The binder covered a largely helical surface of the DUF4180 domain-containing protein, where leucines, a phenylalanine and a glycine formed a nonpolar patch bordered by polar and charged residues. All structures and binding effects described here were computed rather than measured.

Target sequence: MQLIAHRIANKNIAELIISKEIFTTLEDATDLMGDVYYQGFDKLIVYQKNINPSFFDLKTKLAGEILQKFATYKLQLAIVGDFNFDSKSLTDFIYESNKGNLINFKSTLQLALN

Starting minibinder: MSEKFKFTREEIEAAVNAAINMPYEEVTEETVREAGEFARKLAEESDDKDAVVLAKLAYYYLKEILEEKKQ

The predicted pose of the binder on its target:
């Protein structure tokens, strides 16, 4: 696991480079968030390819539980990926999420850093 | 109560938690509609965009459960 630091517009942004799956459980995600928080980062960038697919299945509650923790830590999340999903509810959530800062869905690292 | 309805972050998070933990039998057309109206009203009235995202997530979760029940 490696956190690459980016300092942009007075934000400390961590880009996660990892070879294993993340967000498999709330506990796993909370451990990661704690590590990111204590290192002084304001935003975490992760890649869709590393995320447990259940995160993108709204019925599992995994996204809801994890994002509430991000909000508690006042830590922003950006996911880099293609986001080609069949669920209308998930597609609508992605659209609405990009209007805020808690969680964003971006196609490139450069877009996620902004 | 004031004539303007404002929700604190704590109140919104409590509503989100209640929706996510709603018993399966209580997920109905009416309760999902109420969750949708709550999220819509928040989006119109609240300056806390992150709380709005959480409320929207809770609404979309309930919609998925409701659609599953209709099968």
């Amino acid at each position: 696991m490696q956190l690459i630091a980016h300092r942009i517009a007075n934000k400390n942004i961590a880009e996660l480079i990892i070879s294993k799956e993340i967000f498999t459980t709330l506990e796993d995600a909370t451990d990661l968030m704690g590590d990111v928080y204590y290192q002084g980062f304001d935003k975490l960038i992760v890649y869709q390819k590393n995320i447990n697919p259940s995160f993108f299945d709204l019925k599992t509650k995994l996204a809801g539980e994890i994002l509430q923790k991000f909000a508690t830590y006042k830590l922003q999340l950006a996911i880099v990926g293609d986001f080609n999903f069949d669920s209308k509810s998930l597609t609508d959530f992605i659209y609405e999420s990009n209007k805020g800062n808690l969680i964003n869905f971006k196609s490139t690292l450069q877009l996620a850093l902004n | 109560m004031s004539e303007k309805f404002k929700f604190t972050r704590e109140e919104i998070e409590a509503a989100v938690n209640a929706a996510i933990n709603m018993p399966y039998e209580e997920v109905t057309e009416e309760t999902v509609r109420e969750a949708g109206e709550f999220a819509r009203k928040l989006a119109e009235e609240s300056d806390d965009k992150d709380a709005v995202v959480l409320a929207k997530l809770a609404y979309y979760y309930l919609k998925e459960i409701l659609e599953e029940k209709k099968q």

In the 71-residue starting design, helix 3 laid V53, L54, L57 and Y60 across the patch around target L67, F93 and L102. Helix 1 met target K61, G64 and Q68. Each candidate was made from the running best, initially this design.

## Candidate 1: D50E/E64Q

The D50E/E64Q replacements in helix 3 were predicted to reduce affinity greatly. Originally, D50 hydrogen-bonded to the target's L102 backbone, and E64 to target S87 and S89. The variant could not be placed reliably, leaving its contacts unknown.

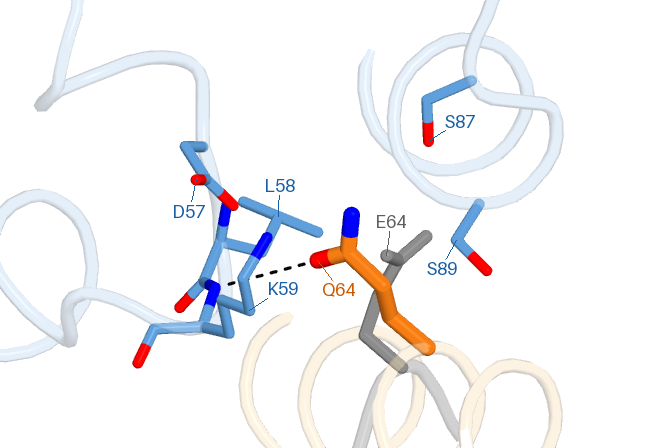
E64Q with target S87 and S89, showing the old side chain in gray, the new in orange and target residues in blue. The close-ups each come from a single predicted structure, whose polar contacts are dashed; the discussion ignores those that don't recur across predictions.

## Candidate 2: K49T

Against the running best, K49T left computed binding about level. The helix 3 lysine had rested against target G100, whereas the shorter threonine found no lasting partner. That contact appeared dispensable, although K49 was kept.

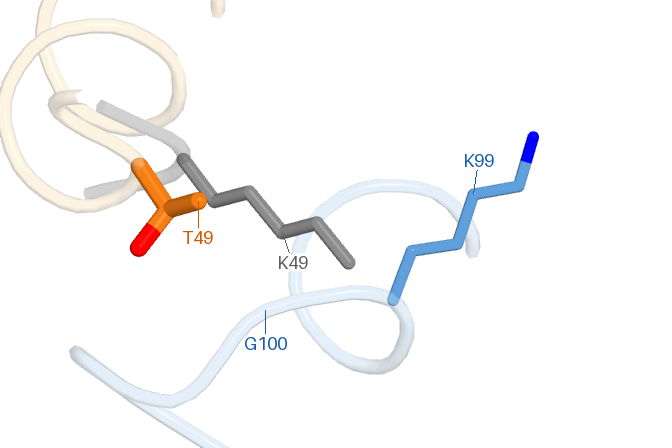
K49T with target K99 and G100.

## Candidate 3: D50N

The D50N variant was predicted to associate about as readily as the running best. Asparagine preserved the contacts with target L102 and added hydrogen bonds to target N101. The negative charge therefore seemed unnecessary, but the replacement was not adopted.

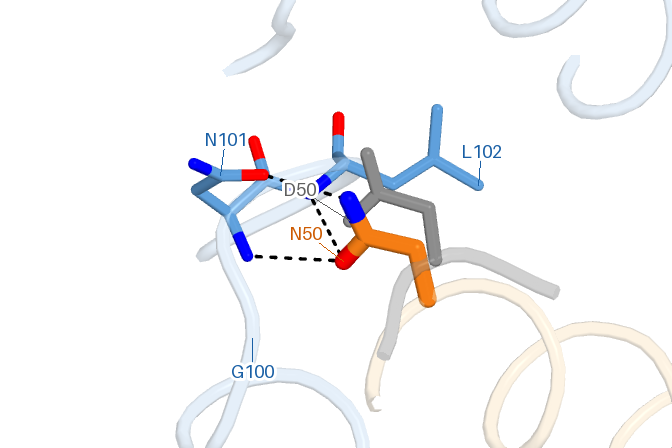
D50N with target G100, N101 and L102.

## Candidate 4: Y61W

Y61W in helix 3 lowered predicted affinity. Like tyrosine, tryptophan lay against target K59 and K61, and it added packing and a backbone hydrogen bond at target L58. However, binder L54 lost target L67 and binder E64 lost packing against target S89, suggesting that the larger ring disturbed the helix's fit.

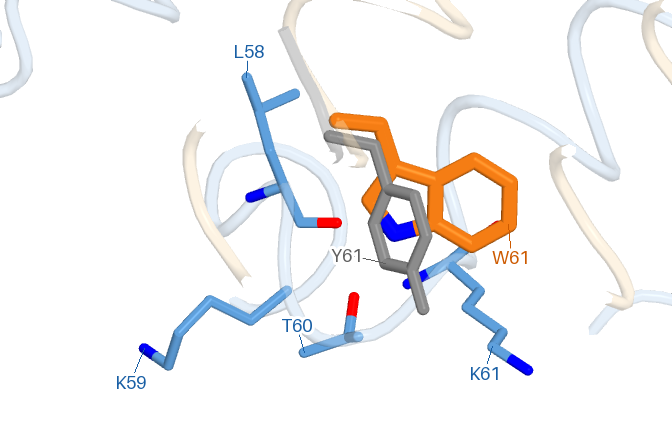
Y61W with target L58, K59 and K61.

## Candidate 5: N21L

The computed effect of N21L on binding was negative. Both side chains at this helix 1 position only grazed target K61, so the contacts did not explain the loss.

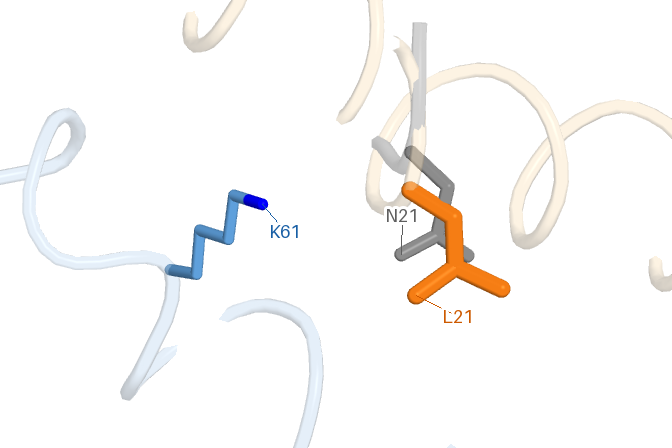
N21L with target K61.

## Candidate 6: E64Q

The E64Q variant was expected to bind less readily than the running best. Glutamate had lain against target L58 and K59 and hydrogen-bonded to target S87 and S89; the neutral amide made only a hydrogen bond to the target's K59 backbone. The loss was smaller than in candidate 1, implying that D50E had contributed there.

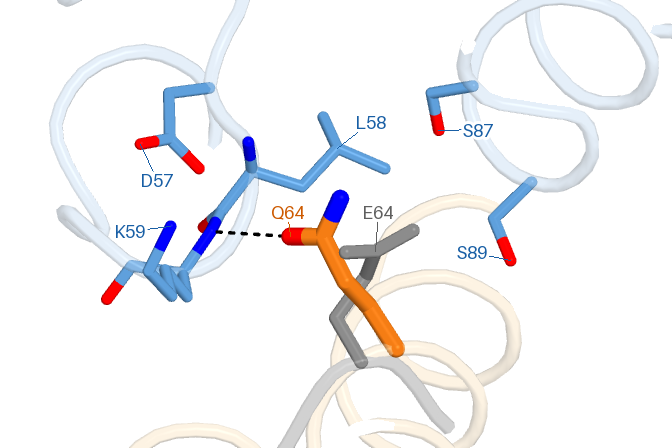
E64Q with target K59, S87 and S89.

## Candidate 7: I65F

The I65F replacement in helix 3 reduced modelled affinity. Isoleucine had pressed against target K59, whereas phenylalanine held no stable contact, perhaps because its rigid ring fitted poorly beside the lysine.

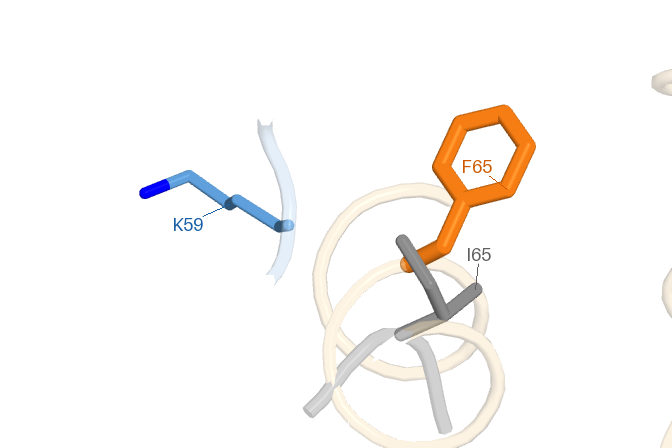
I65F with target K59.

## Candidate 8: E64Q/E68H

Relative to the running best, E64Q/E68H was unfavorable for computed binding. Q64 hydrogen-bonded to target S87 and the target's L58 and K59 backbone, but not to S89. One turn along, H68 largely gave up glutamate's contact with target K59. Removing two negative charges near that lysine may have been costly.

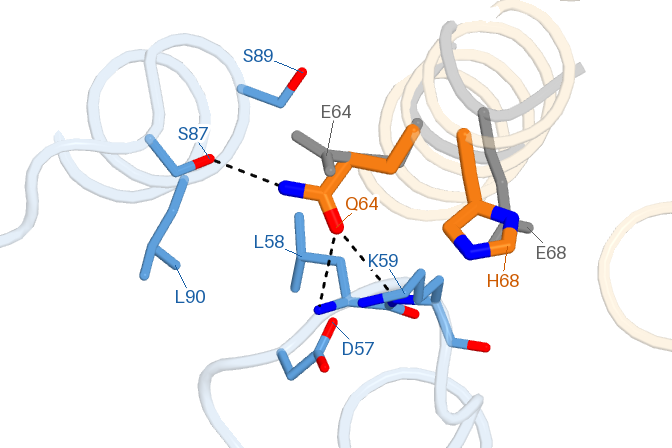
E64Q/E68H with target L58, K59, S87 and S89.

## Candidate 9: E64K

The E64K variant was predicted to associate less readily. Lysine lost the hydrogen bonds to both target serines and only skimmed target D57, K59 and S89, possibly repelled by the like charge of K59.

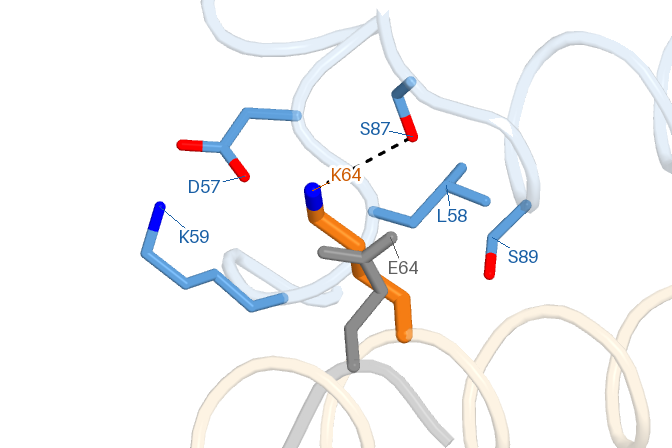
E64K with target D57, K59, S87 and S89.

## Candidate 10: E13Q

E13Q in helix 1 enhanced predicted affinity. Glutamate had scarcely reached target Q68 and A71, whereas glutamine hydrogen-bonded to the target's Q68 backbone and to T72. The amide's ability to donate hydrogen bonds may have helped, as may new packing of binder V16 against target Q68. E13Q was carried forward.

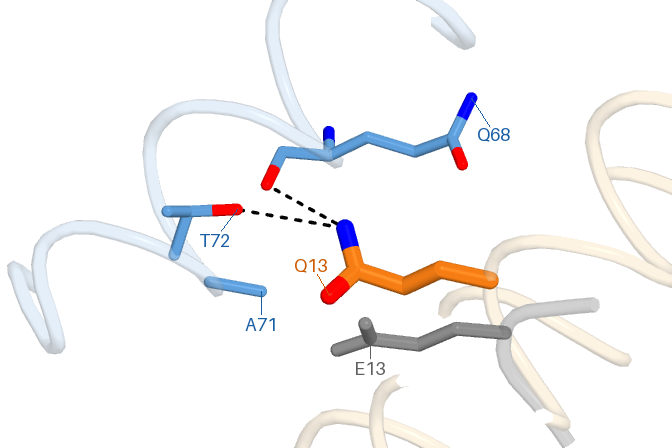
E13Q with target Q68, A71 and T72.

## Candidate 11: R9A/Y60W

Computed binding fell with R9A/Y60W relative to the new running best. In helix 1, alanine removed arginine's hydrogen bond to the target's A71 backbone. In helix 3, tryptophan covered the same target residues as tyrosine: S89, D92, F93 and E96. Either replacement could have been responsible.

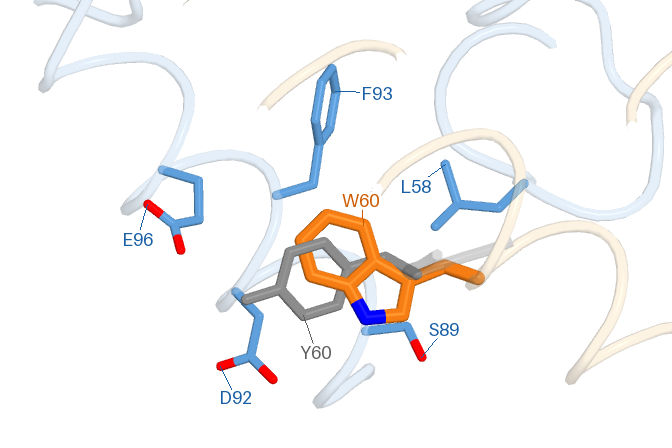
Y60W with target S89, D92, F93 and E96.

## Candidate 12: R9Y

The R9Y variant was modelled as binding less readily than the running best. Tyrosine exchanged the hydrogen bond to the target's A71 backbone for glancing contact with target Q68, A71 and T72. Both candidates lacking R9 lost this bond, suggesting that arginine's reach and donor groups mattered.

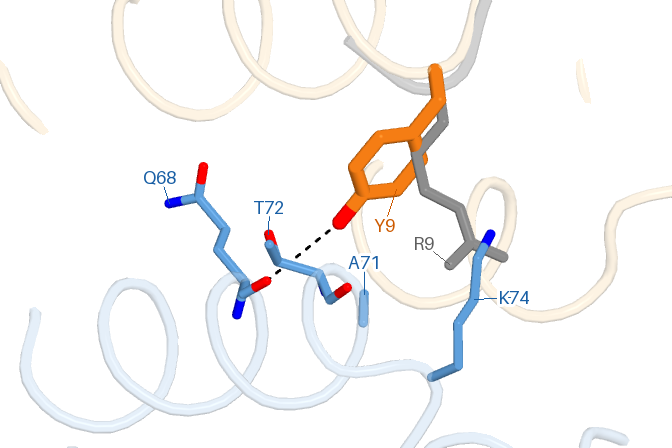
R9Y with target Q68, A71 and T72.

## Candidate 13: Y61Q

The Y61Q replacement raised predicted affinity. Glutamine gave up tyrosine's contact with target K59, stayed against target L58 and K61, and hydrogen-bonded to the target's G64 backbone. A slender polar side chain plausibly suited the accessible backbone around glycine better than either aromatic ring. Binder M22 also gained a backbone hydrogen bond to target K61, although binder Q13 lost its hydrogen bonds. Y61Q joined E13Q in the running best.

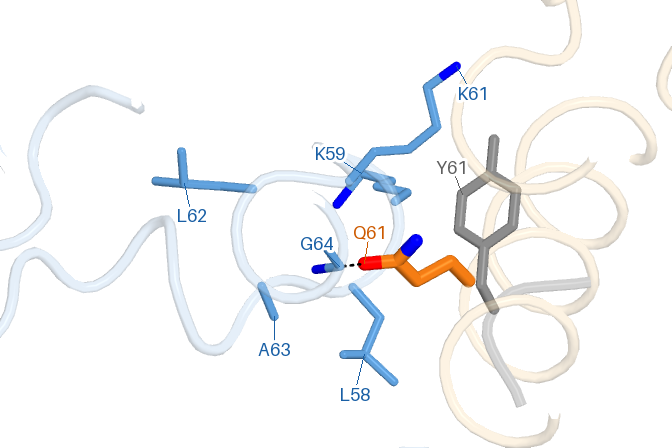
Y61Q with target L58, K59, K61 and G64.

## Candidate 14: I20M/K56F

The computed effect of I20M/K56F on binding was positive. In helix 1, methionine kept isoleucine's packing against target G64 and Q68 but lost target E65 and a backbone hydrogen bond to target K61. In helix 3, phenylalanine lay against target E96 without lysine's salt bridge. Binder V53 gained contact with target F93, while binder D50 lost its hydrogen bonds to the target backbone. Better nonpolar packing may have outweighed the polar losses. Both replacements were carried forward, their separate contributions unknown.

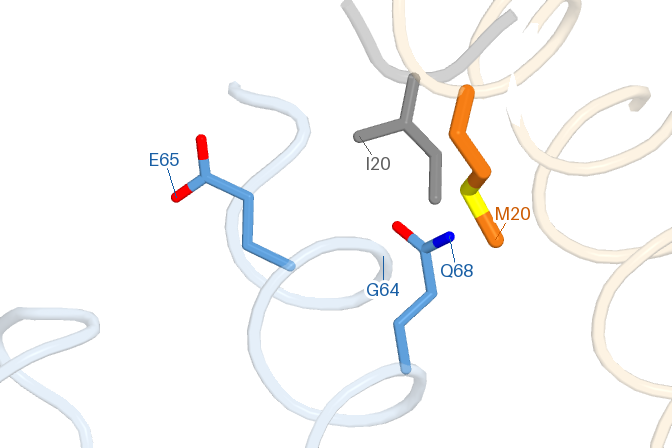
I20M with target G64, E65 and Q68.

## Candidate 15: M20L/L57F

The M20L/L57F variant was predicted to associate far less readily than the running best. L20 kept target Q68 but lost target G64. F57 added target L58 to leucine's partners A63, G64, L67 and F93, while binder Q61 lost its hydrogen bond to the target backbone. The ring may have crowded the center of the interface, though neither replacement was tested alone.

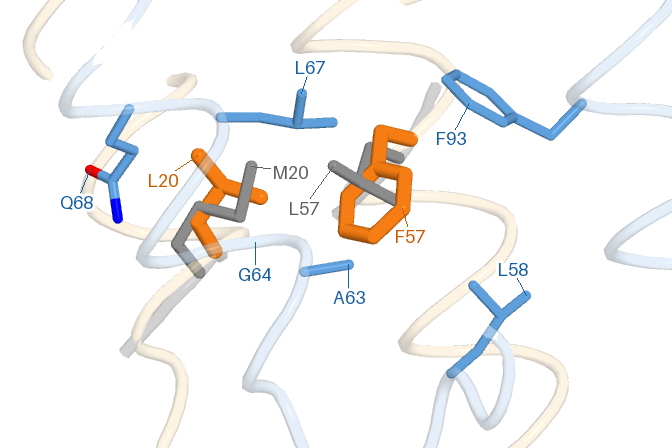
M20L/L57F with target G64, L67, Q68 and F93.

## Candidate 16: I65M

I65M weakened modelled affinity. Methionine touched target K59 and K61 just as isoleucine had, so the contacts offered no explanation.

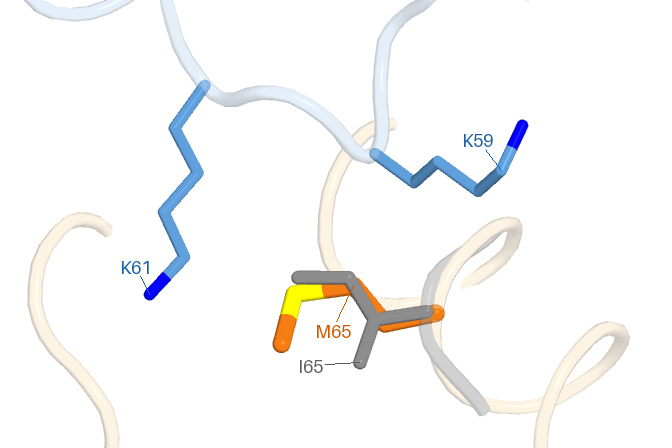
I65M with target K59 and K61.

## Candidate 17: K63E/E64A

Computed binding was essentially flat for K63E/E64A in helix 3. Alanine kept target L58 and K59 and lost target S87 and S89, but also removed a negative charge near target D57. E63 hydrogen-bonded to target S89, which lysine had only brushed. These effects may have cancelled, and the pair was not adopted.

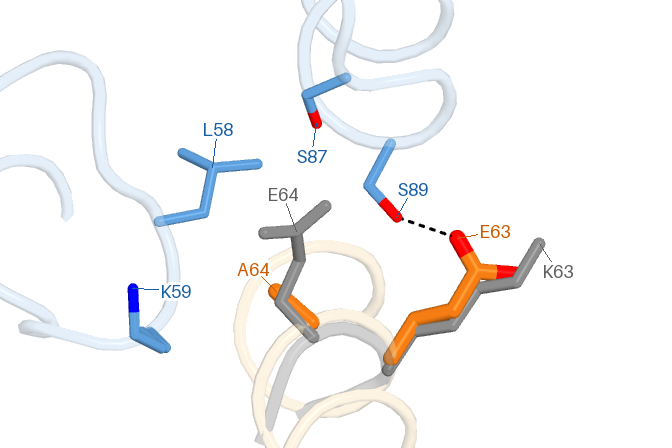
K63E/E64A with target L58, K59, S87 and S89.

## Candidate 18: M20I/F56I

The M20I/F56I variant was expected to bind less readily than the running best. I20 recovered target E65 and the backbone hydrogen bond to target K61, while I56, like phenylalanine, rested against target E96. The contacts neither explained the loss nor singled out one replacement.

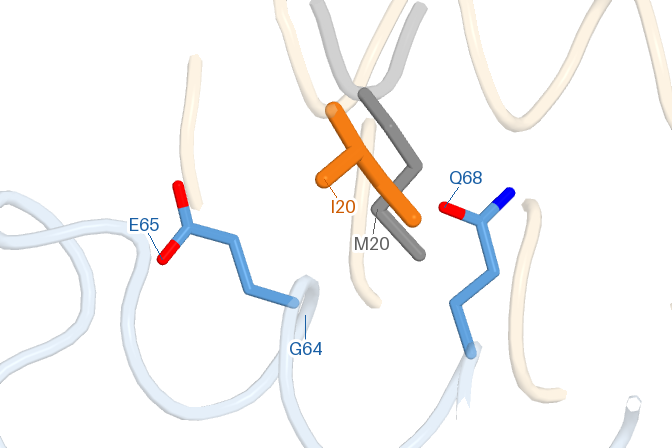
M20I with target G64, E65 and Q68.

## Final design and target preferences

The best design was candidate 14, carrying E13Q/I20M/K56F/Y61Q. Its predicted binding was far better than that of the starting design, and its interface was modelled with confidence.

Final sequence: MSEKFKFTREEIQAAVNAAMNMPYEEVTEETVREAGEFARKLAEESDDKDAVVLAFLAYYQLKEILEEKKQ

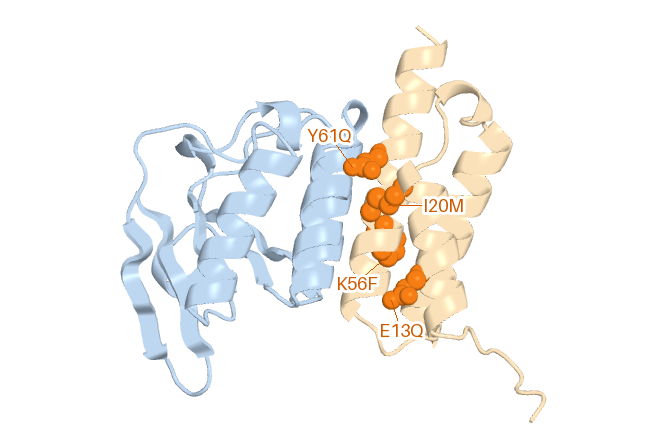
The final complex, with the target in pale blue, the binder in pale orange and side chains differing from the start as orange spheres.

The predictions favored a binder whose V53, L54, L57 and Y60 covered the patch around target L67 and F93, with glutamine rather than an aromatic residue at position 61 to reach the target's G64 backbone. They also favored arginine at binder position 9, a neutral amide at 13, isoleucine at 65, and methionine at 20 together with phenylalanine at 56. Glutamate within reach of target S89 appeared useful, whether at binder position 64 or at 63 alongside A64. The changes to avoid, by these predictions, were glutamine or lysine at 64, phenylalanine or methionine at 65, leucine at 21, and especially the pairs D50E/E64Q and M20L/L57F.